A phenylalanine projects from a helix of the target, a DUF6935 domain-containing protein from Eubacteriales, offering a binder an aromatic ring to pack against. Nearby lie a second phenylalanine, two methionines in a loop and several charged side chains. All structures and effects on binding here are computed estimates, untested by experiment.

Target sequence: MTITFDKLPANLEELKAMPQASLNEPEYTAALFLAVMMHYPVNKEETYEMLEFLKGPYGLSTFEKQFLADRMADGQEYVVRSFFNGTSPENDYTPSMPYTVETERGFDQVIDGRMKIFISSSGADSKRHILLRHKPSTNQWFIEDQMLLAMIRAPKSSDPWA

Starting minibinder, 74 residues: VDDFDDDDDDDDELEEYLRQLRRYYREYKRALDDDGAGSEDAEIALYNIRYVMRRLAENHGLSGDDLIAFLRRR

Here is the predicted structure of the unmutated complex.
């Protein structure tokens, strides 16, 4: 499934106004994780508030905040960008406009109320994934565990041997 | 329950780090079975295991031996 954003959210109010904020497809919640994380270098507190919405009943834990702080440390902003279409190490992971994310389901059917979503990074050889959990009463998908922010090749401009 | 710790049973941060360590270890074993040692998915799981082990050592004083024993119990 292809998810397109004309504009990325800067706060919870903007996030909730987006069509994908229905969270009624696991692909929406997966792509929105990337969309909100684009704001992390700008305002991490607003980003945490938006992530709380995507986490739903799980909430955003102290572990997850520390994990994100470490993975988004200085010079790592490219990691999130790398999941958007039009990015490569050669263009400093600069996305095409509008922002576009390609998603693929990892299961043919929902298993124990869960779906795995694969998303390719232009800086990685294997797809990364995120696990979503369904809340049947509201037909919403929430993040259980994200495995996206790992081992993405640095942009060519940061390589001293490029 | 906190069978391995002398700390109070309200140390939610330690329990969360240990839960994540077990999750990443499970991912590592799955990657070994599916893709083999040295595969990118196995290396990602190891990268995340090393991260959690470092945080447990820094924040809670747990050694690598303590963490190996924790993983073997389950």
């Amino acid at each position: 499934m292809t998810i397109t954003f004309d504009k990325l959210p800067a706060n919870l109010e903007e996030l909730k106004a987006m069509p994908q904020a229905s969270l009624n497809e696991p692909e929406y919640t997966a792509a929105l994780f990337l969309a909100v994380m684009m704001h992390y270098p700008v305002n991490k507190e607003e980003t945490y508030e938006m992530l709380e919405f995507l986490k739903g009943p799980y909430g955003l834990s102290t572990f997850e905040k520390q994990f994100l702080a470490d993975r988004m440390a200085d010079g790592q902003e490219y990691v999130v960008r790398s999941f958007f279409n039009g990015t490569s190490p050669e263009n400093d992971y600069t996305p095409s406009m509008p922002y576009t994310v390609e998603t693929e389901r990892g299961f043919d059917q929902v298993i124990d109320g869960r779906m795995k979503i694969f998303i390719s990074s232009s800086g990685a050889d294997s797809k990364r994934h995120i696990l979503l959990r369904h809340k049947p009463s509201t037909n919403q998908w929430f993040i259980e565990d994200q495995m996206l922010l790992a081992m993405i090749r640095a942009p060519k401009s940061s390589d001293p041997w490029a | 329950v906190d069978d391995f710790d002398d700390d109070d049973d309200d140390d939610d941060e330690l329990e969360e780090y240990l839960r994540q360590l077990r999750r990443y270890y499970r991912e590592y074993k799955r990657a070994l079975d599916d893709d083999g040692a040295g595969s990118e998915d196995a290396e990602i799981a190891l990268y995340n295991i090393r991260y959690v082990m470092r945080r447990l050592a820094e924040n809670h004083g747990l050694s690598g031996d303590d963490l190996i024993a924790f993983l073997r119990r389950r």

The binder's first helix lies against target Phe63 and Met147, while its second runs from target Ser126 past Met151 to Phe67 and Asp70. Every change is made in the binder, and the residues it contacts belong to the target. Each variant is compared with the template, the best design so far.

We begin with Phe4Val, in a loop without lasting target contact, and Gln20Phe, where the first helix packs against Phe63. When these are introduced, predicted binding is essentially unchanged. Phe20 keeps Phe63 and adds Glu64, while binder Asp41 loses its hydrogen bond to Ser126. The starting design remains the template.

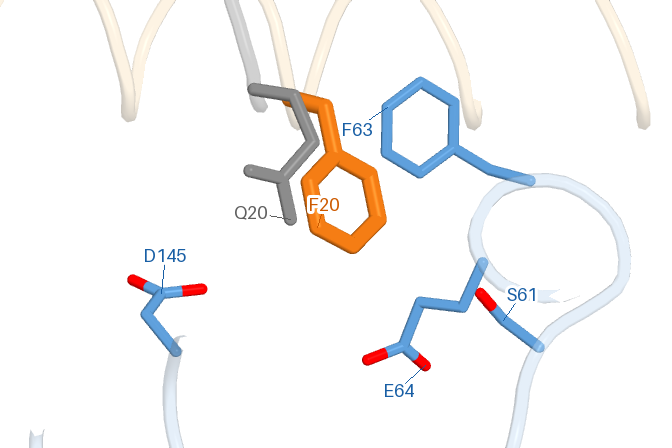
Gln20Phe near Ser61, Phe63, Glu64 and Asp145, with the old side chain gray, the new one orange and target residues blue. The close-ups each come from a single predicted structure, whose polar contacts are dashed; the description keeps to bonds found in a majority of the models.

Ser39Arg and Ile44Val are in the second helix, where Ser39 has no steady partner and Ile44 rests on Arg128 and Met151. Here the pair raises predicted binding and becomes the template. Arg39 finds no partner either, Val44 keeps isoleucine's contacts, and binder Glu27 now reaches Met147. The smaller valine may let the helices settle differently, but neither change can be credited alone.

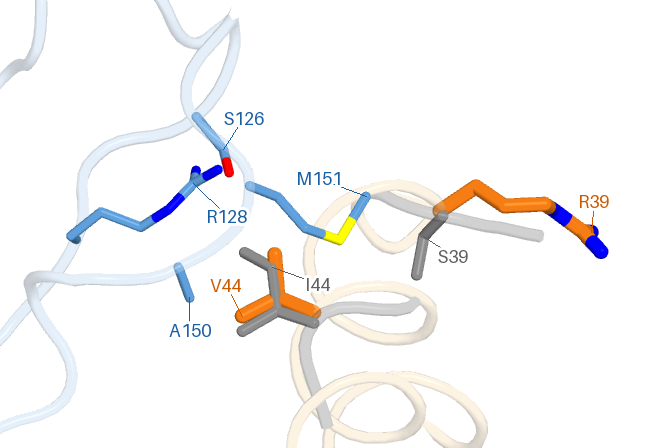
Ile44Val and Ser39Arg, with Ser126, Arg128, Ala150 and Met151.

Gly38Ser alters a loop residue without steady contact, and Arg55Lys replaces a side chain hydrogen-bonded to Gln66. The substitutions enhance modeled affinity, and both are carried forward. Ser38 only grazes Ser126, while Lys55 forms a salt bridge with Asp70, as Arg55 did in the starting design. Recovering that charge pair is a plausible reason.

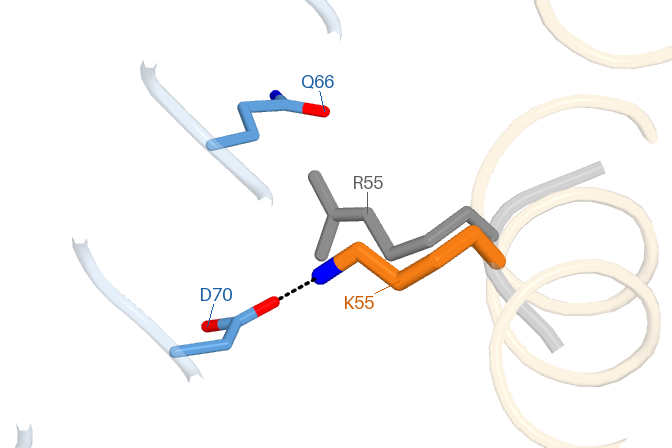
Arg55Lys beside Gln66 and Asp70.

Asn48Gln and Tyr51Trp lengthen the partner of Arg71 and enlarge a ring that packs on Phe67 and hydrogen-bonds to Asp70. Predicted binding by this variant trails that of the template. Both hydrogen bonds survive, Gln48 reaches Phe67, and Trp51 spreads onto Phe63, Gln66 and Arg71. The contacts do not explain the loss: touching more need not mean fitting better.

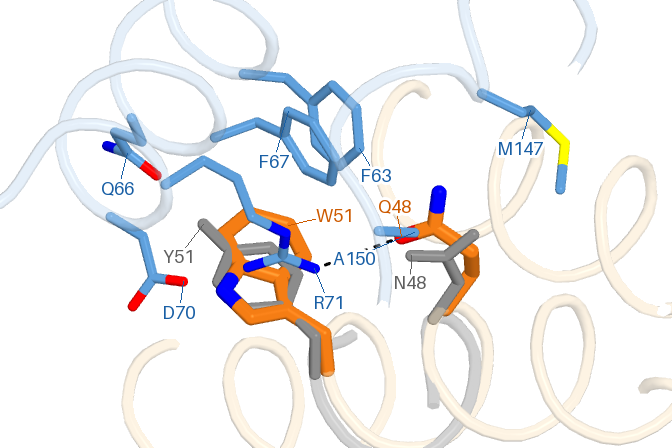
Tyr51Trp and Asn48Gln among Phe63, Gln66, Phe67, Asp70 and Arg71.

Gln20Ile replaces a residue that touches Phe63 and now hydrogen-bonds to Asp145, and Val44Gln alters the contact with Arg128 and Met151. On evaluation, the pair badly hurts predicted binding. No reliable bound arrangement emerges. Isoleucine cannot make the hydrogen bond, and a polar amide may suit the methionine surface poorly, so either could be responsible.

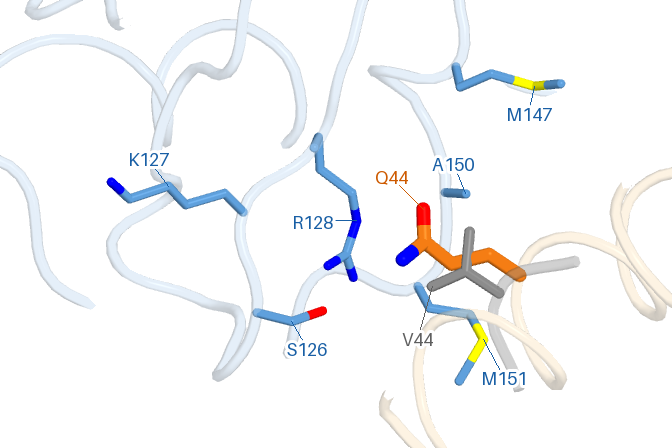
Val44Gln near Arg128, Met147, Ala150 and Met151.

Glu43Met and Tyr47Trp both change residues lying on Met151, with Tyr47 also against Arg71 and Ala150. When they enter the template, predicted binding is greatly weakened. The new side chains keep those neighbors, but binder Gln20 loses Asp145, and Glu27 loses Lys116 and Met147. The bulkier indole may displace the binder enough to disturb its other helix.

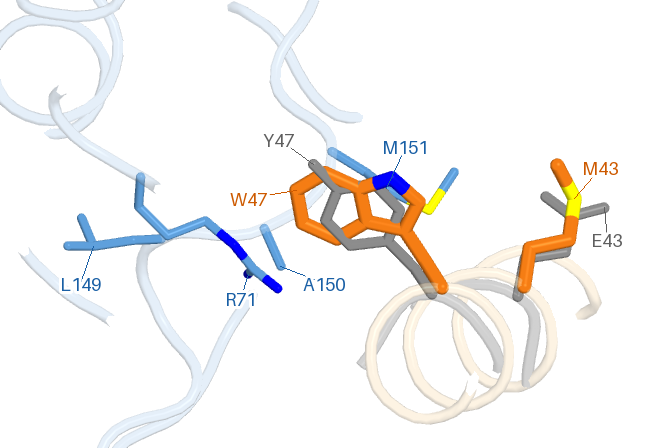
Tyr47Trp and Glu43Met, with Arg71, Leu149, Ala150 and Met151.

Next Gln20Phe, at the Phe63 and Asp145 contact, is combined with Glu43Met, over Met151. Here the changes keep predicted binding steady, and the template stays. Phe20 packs against Phe63, Glu64 and Asp145, perhaps offsetting the lost hydrogen bond, and Met43 retains Met151. Its tolerance here makes Tyr47Trp the stronger suspect in the preceding variant.

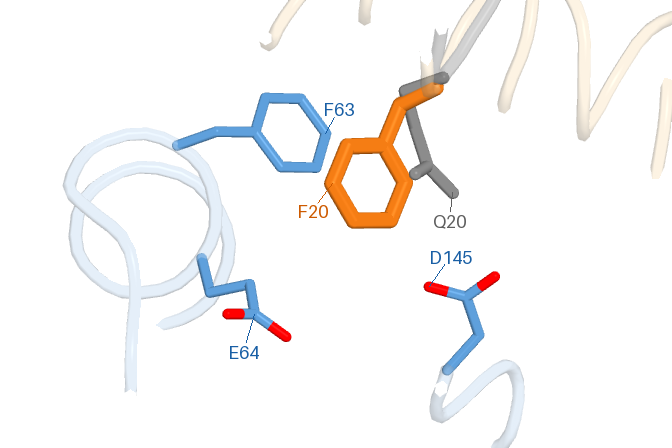
Gln20Phe beside Phe63, Glu64 and Asp145.

Glu40Ser and Lys55Ser act at opposite ends of the second helix. Glu40 hydrogen-bonds to the Asp125–Ser126 loop and pairs with Arg128, while Lys55 pairs with Asp70. The substitutions sharply reduce modeled affinity, leaving the binder without a dependable placement. Serine is short and uncharged, so the helix probably loses an anchor at each end.

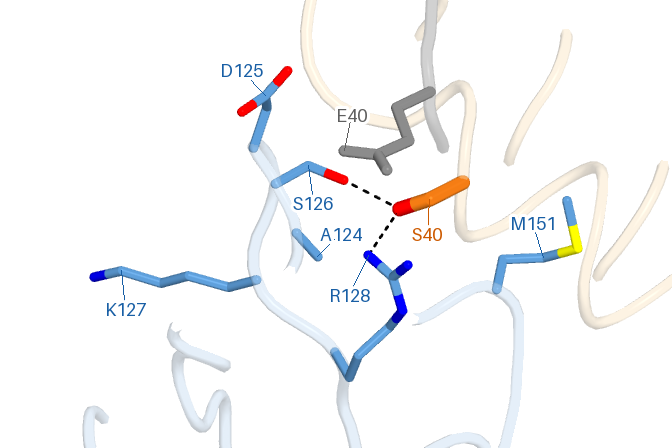
Glu40Ser near Asp125, Ser126 and Arg128.

Glu40Val alters the same loop contact, and Tyr51Leu replaces the ring on Phe67 and Asp70. Predicted binding by this variant falls far behind the template's, and its position on the target is uncertain. Neither new side chain can hydrogen-bond, which likely matters against such polar partners.

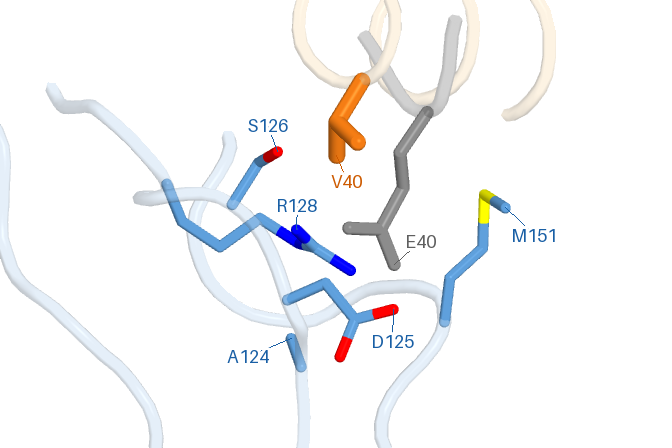
Glu40Val near Asp125, Ser126, Arg128 and Met151.

Glu27Asn changes a first-helix residue that pairs with Lys116 and lies on Met147, while Tyr47Trp revisits the site by Arg71, Ala150 and Met151. Evaluated together, they strongly hurt predicted binding. Asn27 only brushes Asp145 and Met147, the Lys116 bridge is gone, and binder Arg23 loses Glu144. Trp47 keeps tyrosine's neighbors, but its presence in both steep losses suggests it is too large.

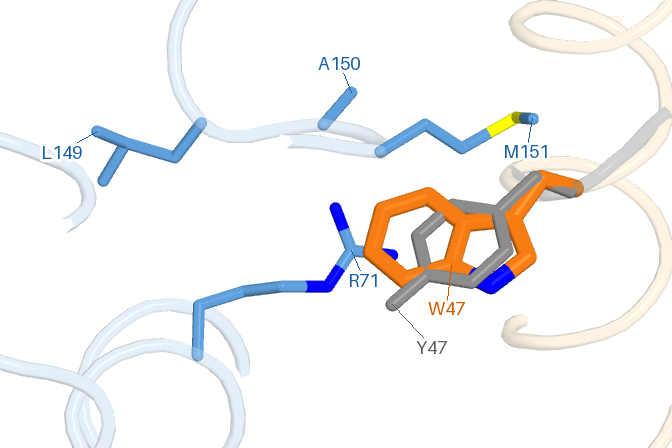
Tyr47Trp among Arg71, Leu149, Ala150 and Met151.

Asn48Thr and Tyr51Asn replace the hydrogen-bond partners of Arg71 and Asp70. When they are introduced, predicted binding is much weakened, and no convincing complex forms. Both side chains remain polar, but they may lack reach, and asparagine offers no ring to cover Phe67.

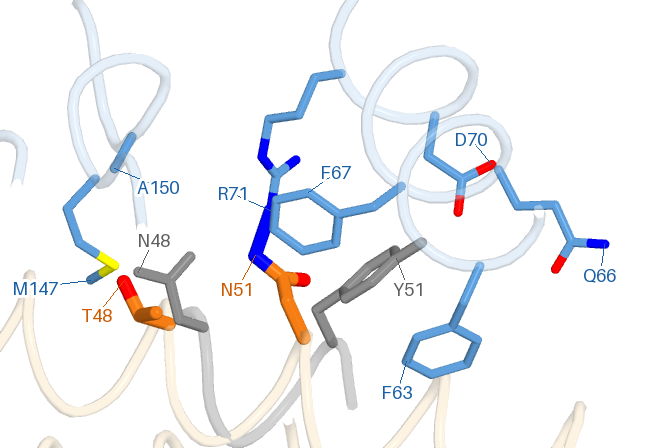
Tyr51Asn and Asn48Thr near Phe63, Phe67, Asp70 and Arg71.

Lys29Gln and Ala42Val change one residue in each interface helix, neither in steady contact with the target. Here predicted binding holds steady, and the template is retained. The replacements also make no lasting contact, which probably explains the indifference.

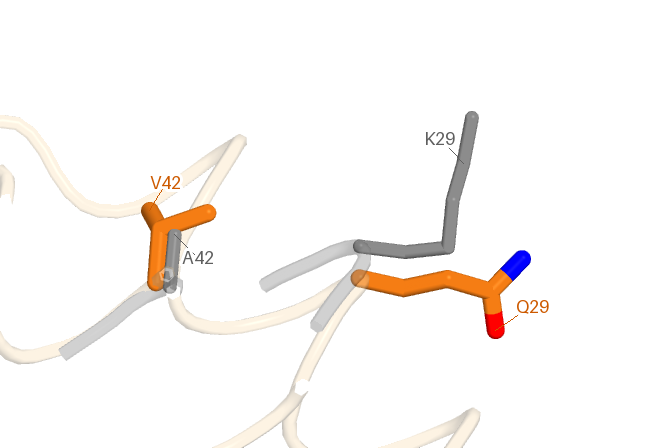
Lys29Gln and Ala42Val, with no target residue near enough to draw.

Glu27Trp replaces the partner of Lys116, and Val44Glu alters the residue against Arg128 and Met151. The substitutions greatly reduce predicted affinity, and the model offers no trustworthy docking. Glutamate might in principle pair with Arg128, but it would also put charge against methionine, while tryptophan gives up a salt bridge. Either could cause the loss.

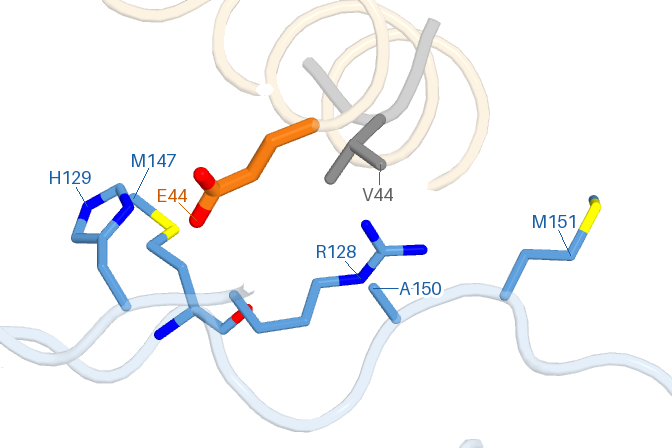
Val44Glu near Arg128, His129, Met147 and Met151.

Arg23His changes a first-helix residue paired with Glu144, and Tyr47Gln replaces the ring over Arg71, Ala150 and Met151. This variant trails the template in predicted binding. His23 packs on Asp145 without a salt bridge, and Gln47 only skims tyrosine's former neighbors. Lost charge pairing and lost ring surface may both contribute.

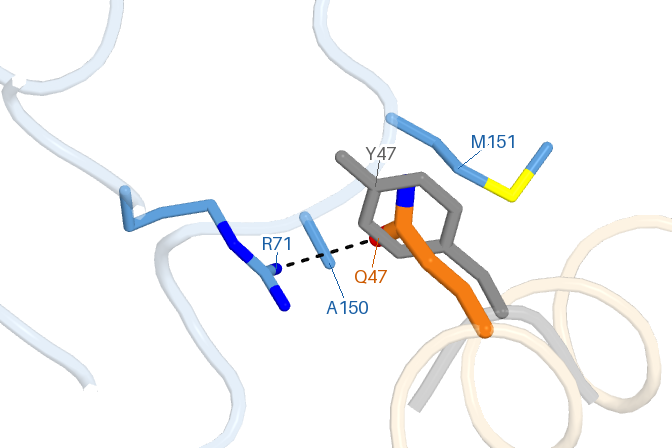
Tyr47Gln beside Arg71, Ala150 and Met151.

Glu27Asp shortens the acid that meets Lys116 and Met147, while Val52Ile enlarges a residue on Phe63. On evaluation, the pair hurts predicted binding. Asp27 loses Lys116 and scarcely meets Met147, suggesting that charge is insufficient without reach. Ile52 still contacts Phe63, though its extra bulk could also count.

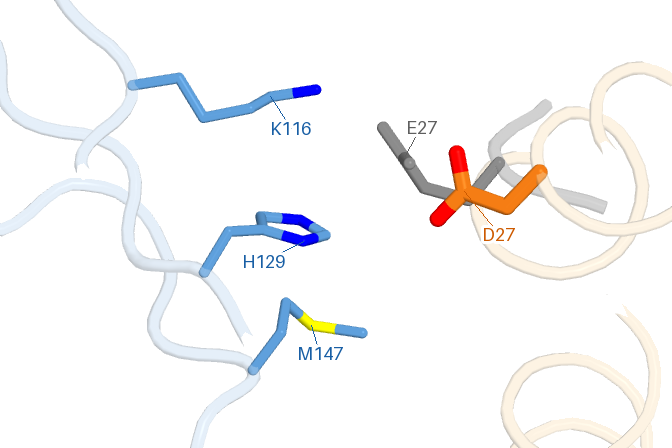
Glu27Asp near Lys116, His129 and Met147.

Asn48His replaces the hydrogen-bond partner of Arg71, and Val52Ala trims the side chain on Phe63. When both are introduced, predicted binding is improved, giving a new template. His48 gives up Arg71 and packs between Phe67 and Met147, Ala52 keeps Phe63, and binder Glu16 shifts to bond with the Thr62 backbone. A ring on the hydrophobic patch and more room at Phe63 may allow closer seating, though their shares cannot be separated.

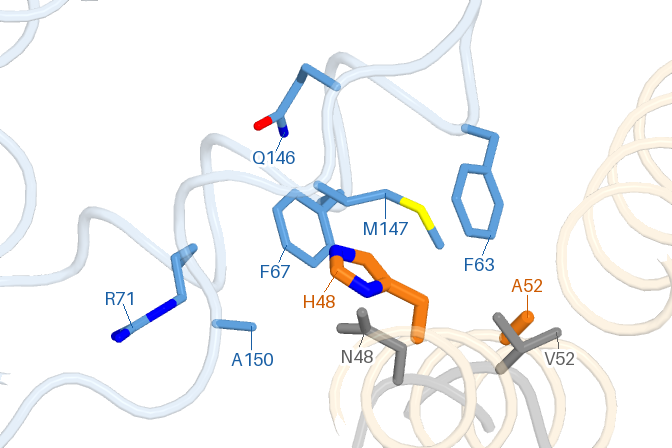
Asn48His and Val52Ala among Phe63, Phe67, Arg71 and Met147.

Gln20Phe and Glu43Met return on this template, where Gln20 still meets Phe63 and Asp145, and Glu43 meets Met151. Here the pair sharply lowers predicted binding. Met43 keeps its contact, but Phe20 now lies against Phe67 and Met147 as well as Phe63, and binder Glu16 loses Thr62. Phe20 may be competing for the patch His48 occupies, which would explain why the same pair was tolerated earlier.

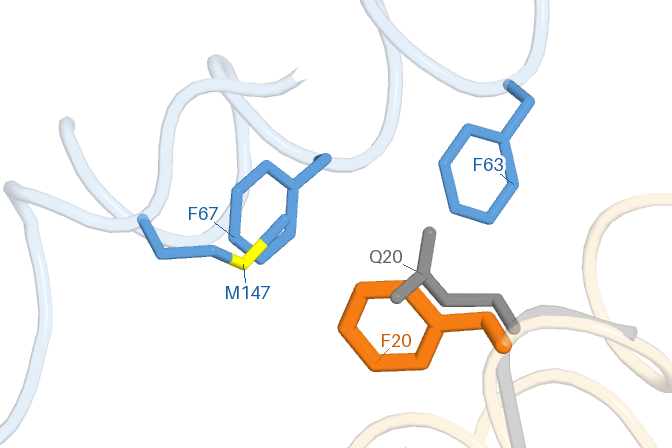
Gln20Phe with Phe63, Phe67 and Met147, the old binder superimposed on the new pose.

Gln20Phe, at that same site, is now paired with Arg72Glu, in the third helix and without steady target contact. These substitutions strongly reduce modeled affinity. Glu72 has no lasting partner, while Phe20 again moves onto Phe67 and Met147 and the Thr62 contacts vanish. The recurrence points to Phe20 as the likely cause on this template.

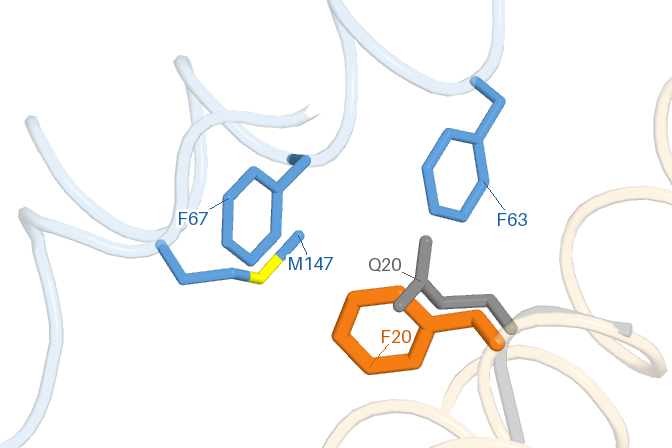
Gln20Phe near Phe63, Phe67 and Met147, with the old binder overlaid on the new pose.

Val1Ser changes the free amino terminus, and Tyr47Phe removes a hydroxyl from the residue that now hydrogen-bonds to Arg71 and packs on Phe67, Ala150 and Met151. Predicted binding resembles that of the template, which is kept. Ser1 makes no steady contact, and Phe47 packs against all the same neighbors, so the ring appears to matter more than its hydroxyl.

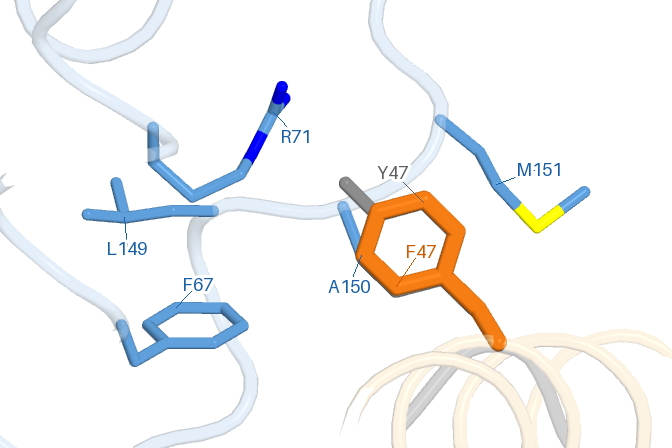
Tyr47Phe among Phe67, Arg71, Ala150 and Met151.

The best design overall carries Gly38Ser, Ser39Arg, Ile44Val, Asn48His, Val52Ala and Arg55Lys. It is predicted to bind far better than the starting design, with a confidently modeled interface.

Final sequence: VDDFDDDDDDDDELEEYLRQLRRYYREYKRALDDDGASREDAEVALYHIRYAMRKLAENHGLSGDDLIAFLRRR

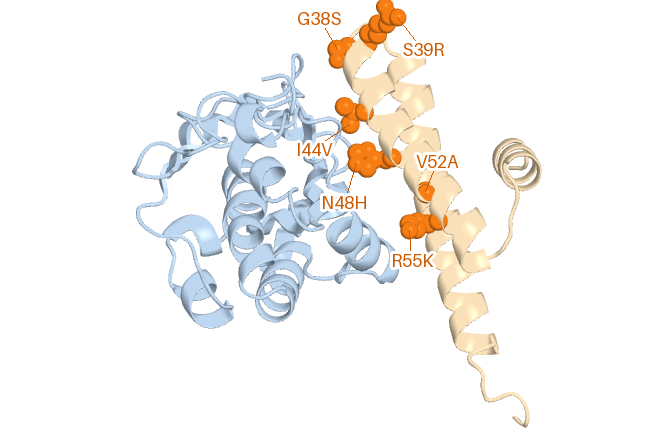
The whole final complex, with the target pale blue, the binder pale orange and side chains that differ from the start as orange spheres.

The predictions favor a binder that covers target Phe63, Phe67, Met147 and Met151 with side chains of carefully matched size, although paired changes leave most individual assignments as inferences. At the center, they favor tyrosine or phenylalanine at binder position 47, Tyr51 against Phe67 and Asp70, and His48 together with a small Ala52. Position 44 suits a compact hydrophobic residue such as valine. Binder Tyr17 and Tyr24, never varied, add to the cover on Phe63.

Around this center, the models favor long polar side chains: binder Glu27 reaching target Lys116, Lys55 reaching Asp70, and Gln20 and Arg23 meeting Asp145. Binder Glu40 also seems worth keeping, though it ends up only packing on Ser126. The predictions argue against tryptophan at 47 or 51, loss of either ring, glutamine or glutamate at 44, shortening the charged side chains, and phenylalanine at 20 once His48 and Ala52 are in place.